# Substitutions in a minibinder against a DUF6527 family protein

Target, a DUF6527 family protein from Cytophagales: MKRLRQWWNRWLVFTGQRLPSYSYQYVSDFPDARQVHTVYLLGKPGREWLVGFLCPCNCGQFIELSLLPTTKPRWKLAVHANEDTVSLRPSVWRTVGCRSHFFLTNGLIKWC

Starting binder: LNELIDAMLAFPEKLYNGPPPPDEEPEPARVGDAENADEDELYTMMVMRFVRLALRLKKIRDAQ

The predicted pose of the binder on its target:
């Protein structure tokens, strides 16, 4: 039944009835060719240092955030391996460009 | 060369294990650019670039 639920969720995203979910990928450095709805993680599982992803507003800007506790600003990451998603807190507020303000929670964007 | 790479990788580990700054940040964290960044933001941008460089060098070393 898990495959039917996954297929139904993909169908809902395709039809526009459900927002796409952000997945994550561990990388050695952020790639030049960046995929939408993908959160890139630098570091080791359970000890991540940096996170990067394309802005959810589709402006084409790449957002890089520090997870290091001793830096300011910094974000906290939760990896939800069973759902293949991530969460960040606090919200992300861009002060330049598109000026987007959002939470990423369990792979979903919540606009502020 | 390997000793230098090991020293560079030790820095992000130290920052990961360190205590957070004394001020609590209850508001949303802001992402800007270098032209409008305060000193804390500039430091963090420098650290992020250093971390990326250290990881790139580690990848080159591991590929040997």

All structures were modeled, so every effect on binding is a prediction rather than a measurement.

## R52F

For the R52F variant, predicted binding weakened relative to the starting design. Arg52, in the binder's second helix, had formed salt bridges with target Asp29 and Glu64 while lying against Phe30 and Leu50. Phenylalanine cannot pair with those acids, a likely cost, although this variant could not be placed reliably.

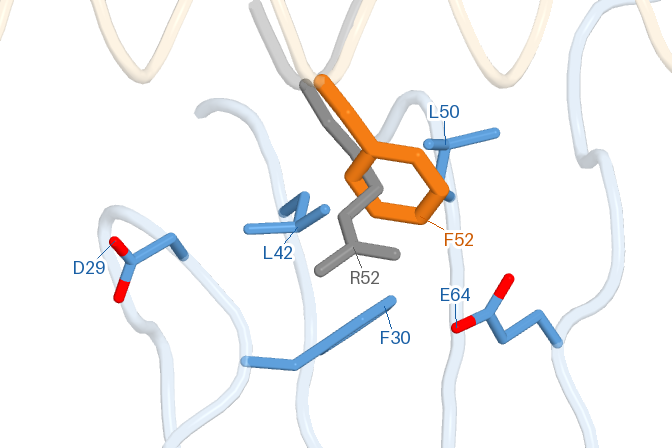
R52F near target Asp29, Phe30, Leu50 and Glu64, with the old side chain gray, the new one orange and target residues blue. Dashes in these pictures mark polar contacts in a single prediction; only those that persist from model to model count as bonds in the text.

## Y16M+M48Y+V51Y

Modeling suggested that, upon Y16M+M48Y+V51Y, the binder lost affinity. In its first helix, Met16 lacked the hydrogen bond from Tyr16 to the backbone of target Gly46. In the second, Tyr48 and Tyr51 hydrogen-bonded to target Asp29 and Ser28, respectively, but Met48's contacts with target Leu65 and Ser66 disappeared. No single substitution could be blamed.

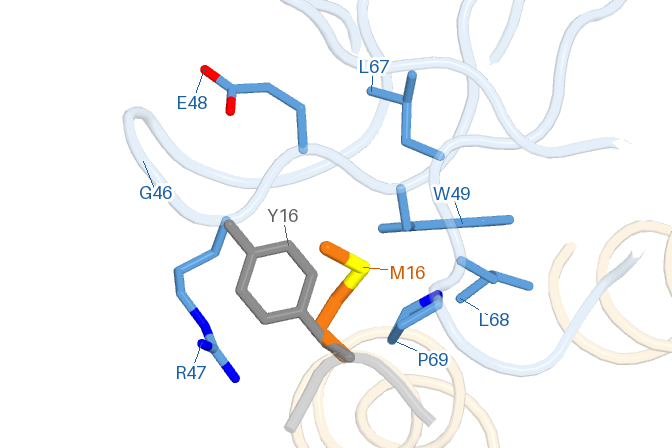
Y16M near target Gly46, Arg47, Trp49 and Leu68.

## Y16L+R52L

In silico, Y16L+R52L lowered affinity for the target. The binder shifted, and both leucines rested on target Trp49. Nonpolar contact apparently could not replace the hydrogen bond of Tyr16 and the salt bridges of Arg52.

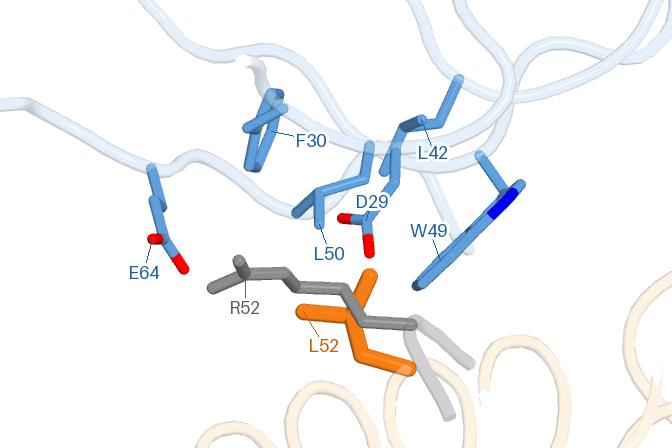
R52L near target Asp29, Trp49, Leu50 and Glu64.

## V47F

For the V47F variant, computed binding strength fell sharply. Val47, in the binder's second helix, had only grazed target Leu68 and Thr71. An aromatic ring may have been too large there, but no dependable model of the complex emerged to show this.

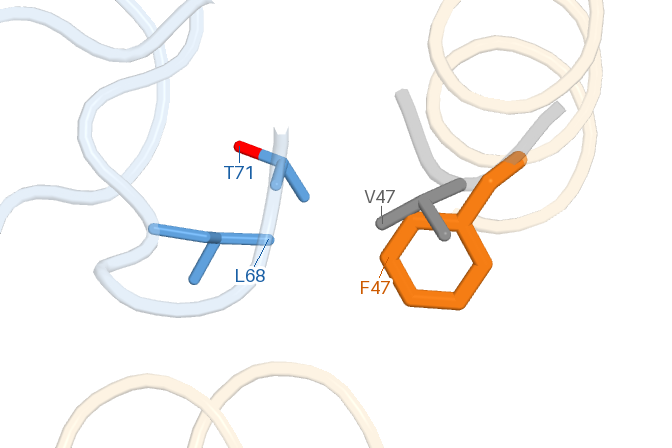
V47F beside target Leu68 and Thr71.

## P12I+E27R+V31E

Modeling suggested that, with P12I+E27R+V31E, the binder gained affinity. Ile12, in the first helix, lay against target Trp49 as proline had, while Arg27 in the binder's loop made little contact. Further along the loop, Glu31 gave up valine's contact with target Trp75, kept the backbone hydrogen bonds to Trp93 and Thr95, and added a salt bridge with Arg94. That charge pair may have helped, but it was not tested separately. This became the best design so far.

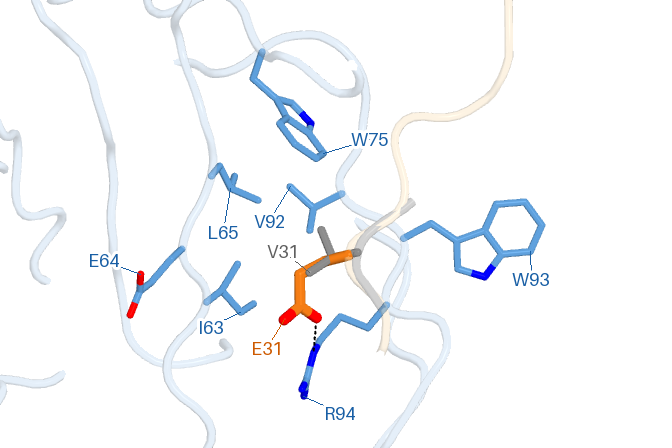
V31E near target Leu65, Trp75, Trp93 and Arg94.

## L9Y+A29Q

In silico, L9Y+A29Q left affinity about unchanged. Tyr9, in the first helix, leaned on target Trp49, which leucine had scarcely reached. In the loop, Gln29 extended to target Ile63 and Leu65 and hydrogen-bonded to the Glu64 backbone, but lost alanine's contact with Pro90. The added contacts brought no evident benefit, and the pair was not kept.

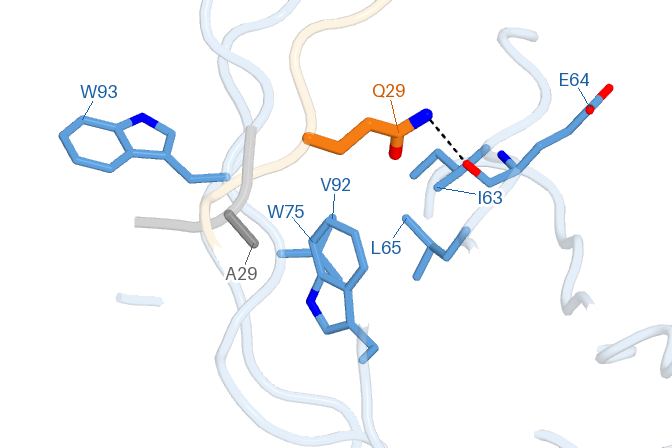
A29Q near target Ile63, Glu64, Leu65 and Trp75, with the old binder superimposed on the new pose.

## I12L

For the I12L variant, predicted binding was weaker than for the best design so far. Both isomers sat against target Trp49, and the contacts did not explain the difference. Isoleucine was retained.

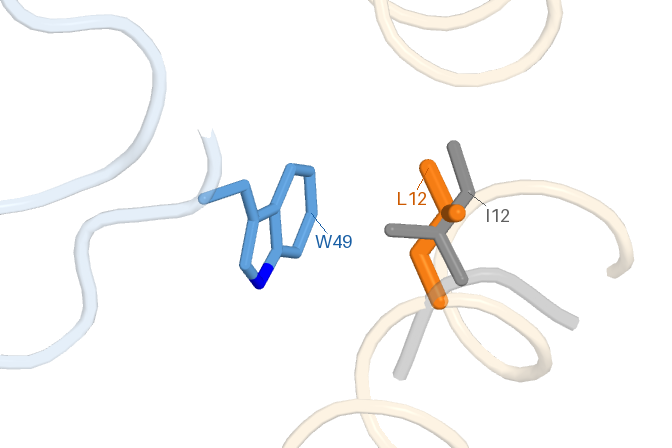
I12L beside target Trp49.

## P21V+P28R

Modeling suggested that P21V+P28R increased the binder's affinity. Both substitutions lay in the loop. Unlike proline, valine has a backbone NH to donate, and Val21 made backbone hydrogen bonds with target Pro69 and Arg74. Arg28 extended proline's contact with target Trp93 to Thr95, and binder Asp23 gained salt bridges with target Arg74 and Lys76. The loop seemed better seated, though neither substitution could be credited alone. Both were carried forward.

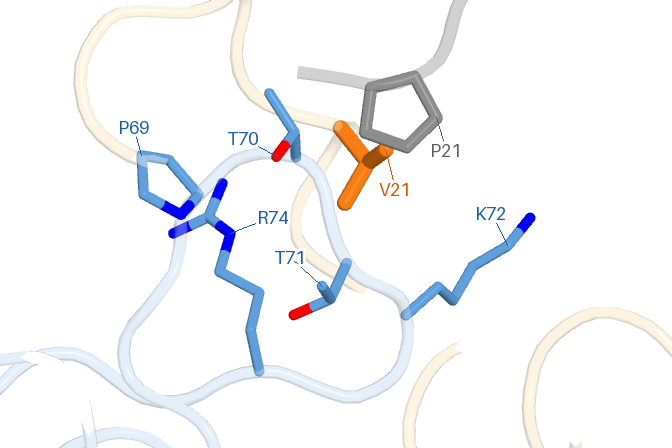
P21V near target Pro69, Thr70 and Arg74.

## E31R+R56Y

In silico, E31R+R56Y had little effect on affinity. Binder Glu31 had made only marginal contacts in the best design so far, and Arg31 lay against the like-charged target Arg94. In the second helix, Tyr56 abandoned arginine's salt bridge with target Asp29. These charge pairings thus appeared dispensable, but the variant was not adopted.

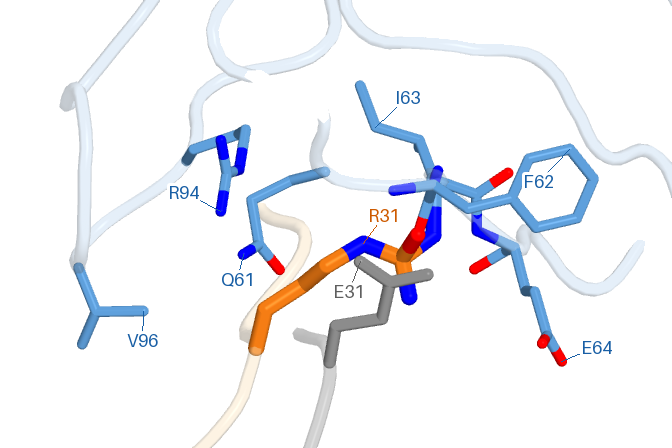
E31R near target Gln61, Glu64, Arg94 and Val96.

## Y16F+P20S+V51A

For the Y16F+P20S+V51A variant, modeled binding strength dropped steeply. Lacking a hydroxyl, Phe16 lost the hydrogen bond to target Gly46, along with contact with Arg47. Ser20 in the loop hardly met target Pro69, where proline had rested, and Ala51 no longer reached target Leu50. Binder Leu9 and Ile12 also left target Trp49, suggesting that the first helix had loosened.

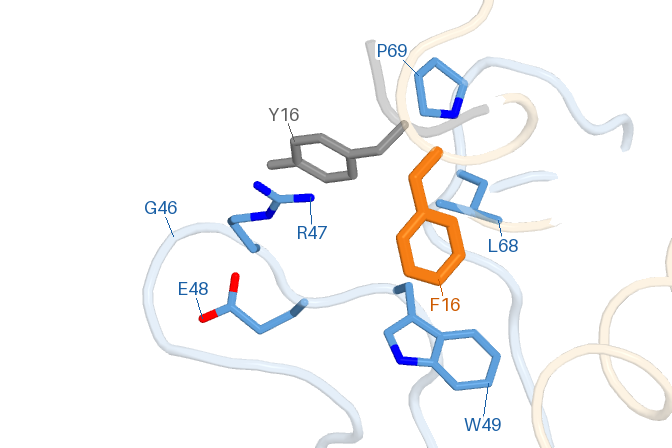
Y16F near target Gly46, Arg47, Trp49 and Leu68.

## R30L

Modeling suggested that, upon R30L, the binder gained affinity. Arg30 in the loop had only brushed target Thr95, whereas leucine settled against target Pro73. Binder Arg28 also gained a hydrogen bond to target Thr95. A nonpolar side chain probably suited the proline ring better, and this became the best design so far.

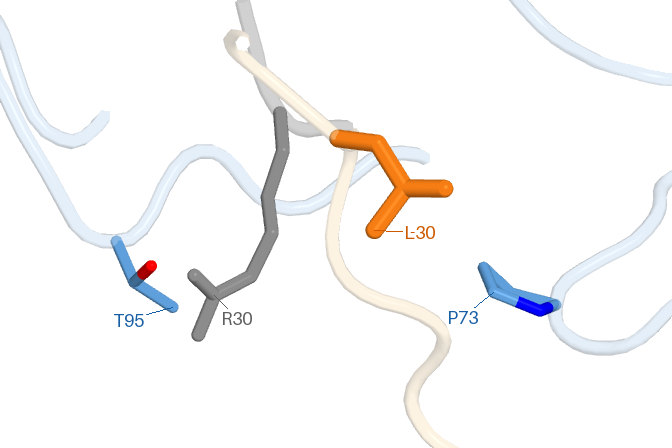
R30L with target Pro73 and Thr95.

## Y16M+N17F+L55E

In silico, Y16M+N17F+L55E greatly reduced affinity. In the first helix, Met16 preserved tyrosine's packing but not its hydrogen bond to target Gly46, and Phe17 lost asparagine's hydrogen bond to target Arg47. In the second, Glu55 lost contact with target Leu42 and put an acid against Trp49. Any of these could have contributed.

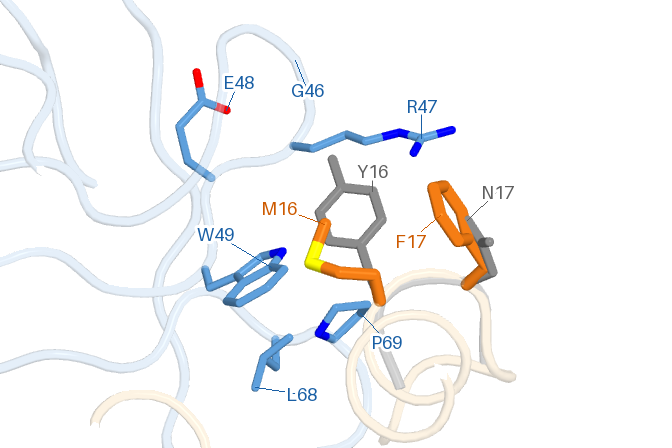
Y16M and N17F near target Gly46, Arg47, Trp49 and Leu68.

## R27N+R52K

For the R27N+R52K variant, predicted binding strength held roughly steady. Binder Arg27 had by now come to lie against target Pro73, Trp75 and Pro90, hydrogen-bonding to the backbones of Arg74 and Trp93. Asn27 preserved all of this except the Pro73 contact. Lys52 kept the salt bridge with target Glu64, though not with Asp29, so a positive charge there may have sufficed. The best design so far was unchanged.

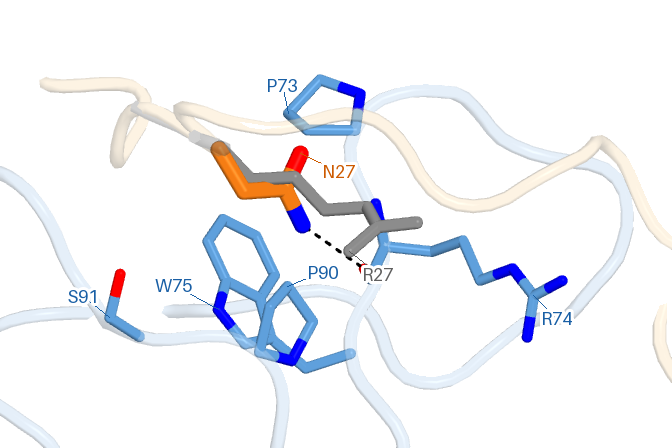
R27N near target Pro73, Arg74, Trp75 and Pro90.

## V51A

Modeling suggested that V51A alone cost the binder affinity. Valine in the second helix had spanned target Trp49 and Leu50, while alanine reached only Trp49, probably underfilling this hydrophobic patch. The predicted loss was smaller than with Y16F+P20S+V51A, hinting that the other substitutions had also mattered there.

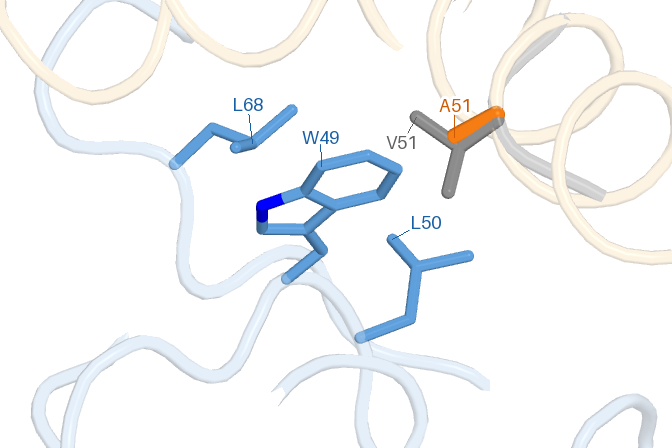
V51A near target Trp49, Leu50 and Leu68.

## R27A+M48S

In silico, R27A+M48S lowered affinity. Ala27 kept the backbone pairing with target Trp93 but lost the hydrogen bond to Arg74 and the contacts with Pro73 and Pro90. Ser48 touched only target Leu50, whereas methionine had also covered Glu64, Leu65 and Ser66. Either side chain may have been too short.

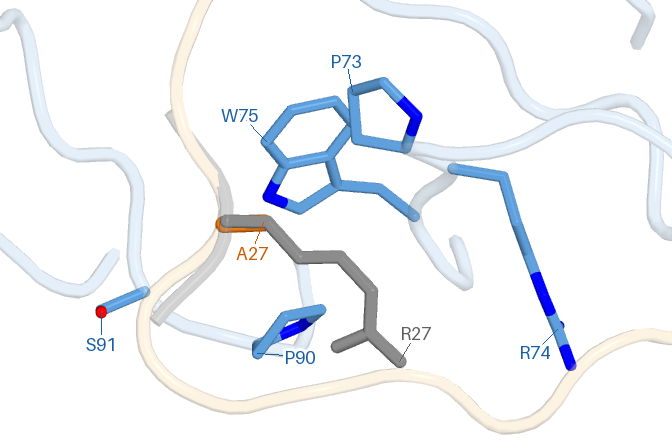
R27A near target Pro73, Arg74, Trp75 and Pro90.

## P26E+R27E+R28E

For the P26E+R27E+R28E variant, computed binding weakened. All three loop glutamates made only glancing contact, around target Pro90. Gone were Pro26's packing on target Trp93, Arg27's hydrogen bonds to target Arg74 and Trp93, and Arg28's to target Thr95. Repulsion within an already acidic loop may have disturbed its fit.

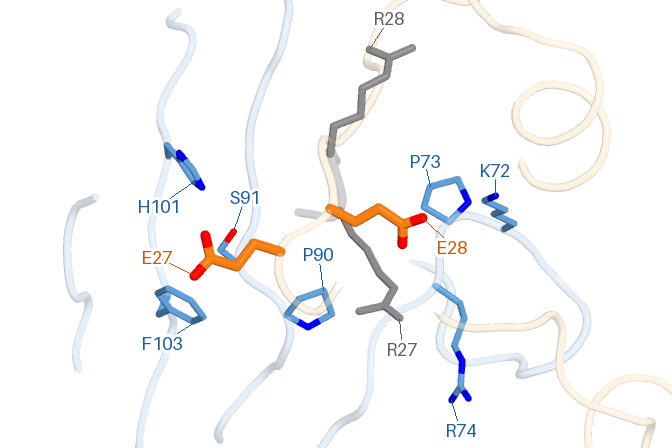
R27E and R28E near target Pro73, Arg74, Pro90 and Ser91, with the old binder superimposed on the new pose.

## L15Y

Modeling suggested that, upon L15Y, the binder lost much of its affinity. Tyr15, in the first helix, kept the backbone hydrogen bond to target Thr70 and added packing against Leu68, Thr70 and Thr71. However, neighboring binder Tyr16 lost its hydrogen bond to target Gly46. The larger ring may have displaced a more valuable interaction.

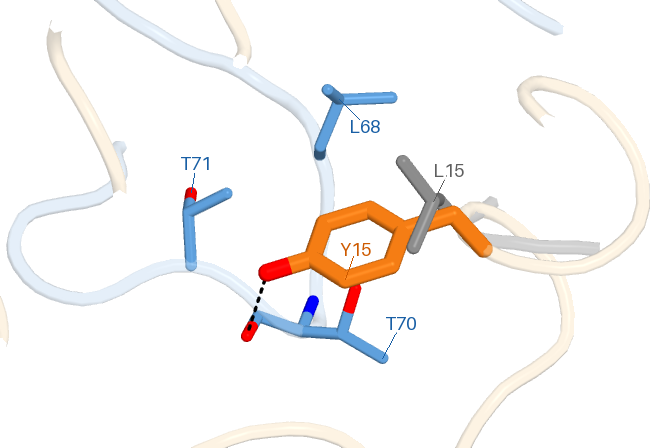
L15Y beside target Leu68, Thr70 and Thr71.

## E13D

In silico, E13D reduced affinity. Aspartate at this first-helix position kept the salt bridge with target Arg47 but, being one methylene shorter, no longer touched Trp49. Glutamate's length therefore seemed to matter in addition to its charge.

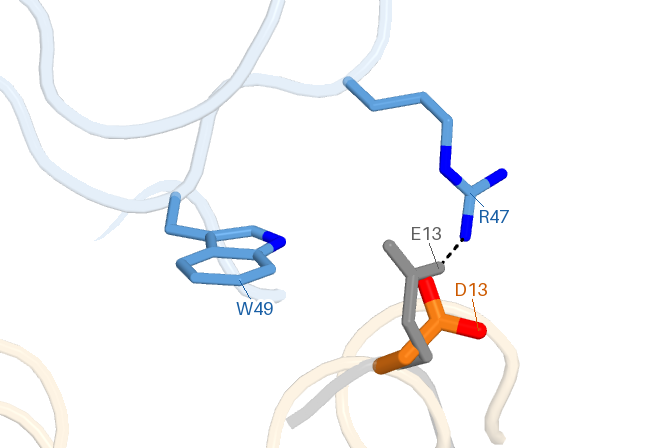
E13D beside target Arg47 and Trp49.

## The overall best design

The best design carried P12I+P21V+E27R+P28R+R30L+V31E. It was predicted to bind far better than the starting design, with a confidently modeled interface.

Final sequence: LNELIDAMLAFIEKLYNGPPVPDEEPRRALEGDAENADEDELYTMMVMRFVRLALRLKKIRDAQ

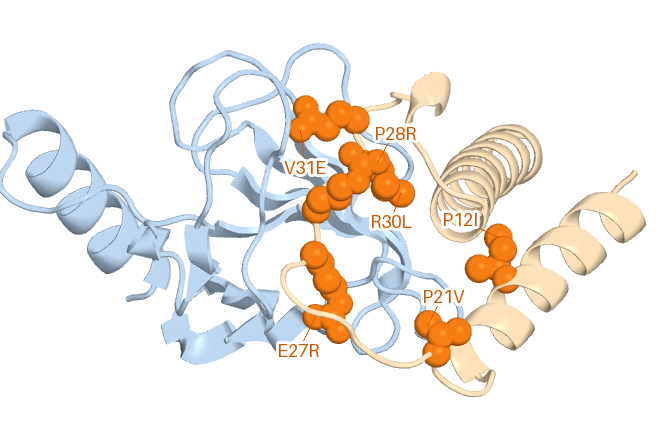
The final complex, with the target pale blue, the binder pale orange and side chains that differ from the start shown as orange spheres.

## What the target wants from a binder

The predictions favored covering target Trp49 and its hydrophobic neighbors with both binder helices: isoleucine rather than leucine at position 12, glutamate rather than aspartate at 13, and Met48, Val51 and Leu55. Binder Tyr16 appeared central, since every variant that lost its hydrogen bond to target Gly46 fared worse, although it was never substituted alone. Binder position 52 favored arginine or lysine, facing target Glu64.

In the binder's loop, the models favored backbone hydrogen bonds from Val21 to target Pro69 and Arg74, a hydrogen-bonding side chain such as arginine or asparagine at 27, and leucine at 30 against target Pro73. They disfavored aromatic rings at binder positions 15, 47 and 52, alanine at 51, and a run of glutamates at 26 to 28. Added contacts did not guarantee stronger predicted binding, particularly when an existing hydrogen bond was lost.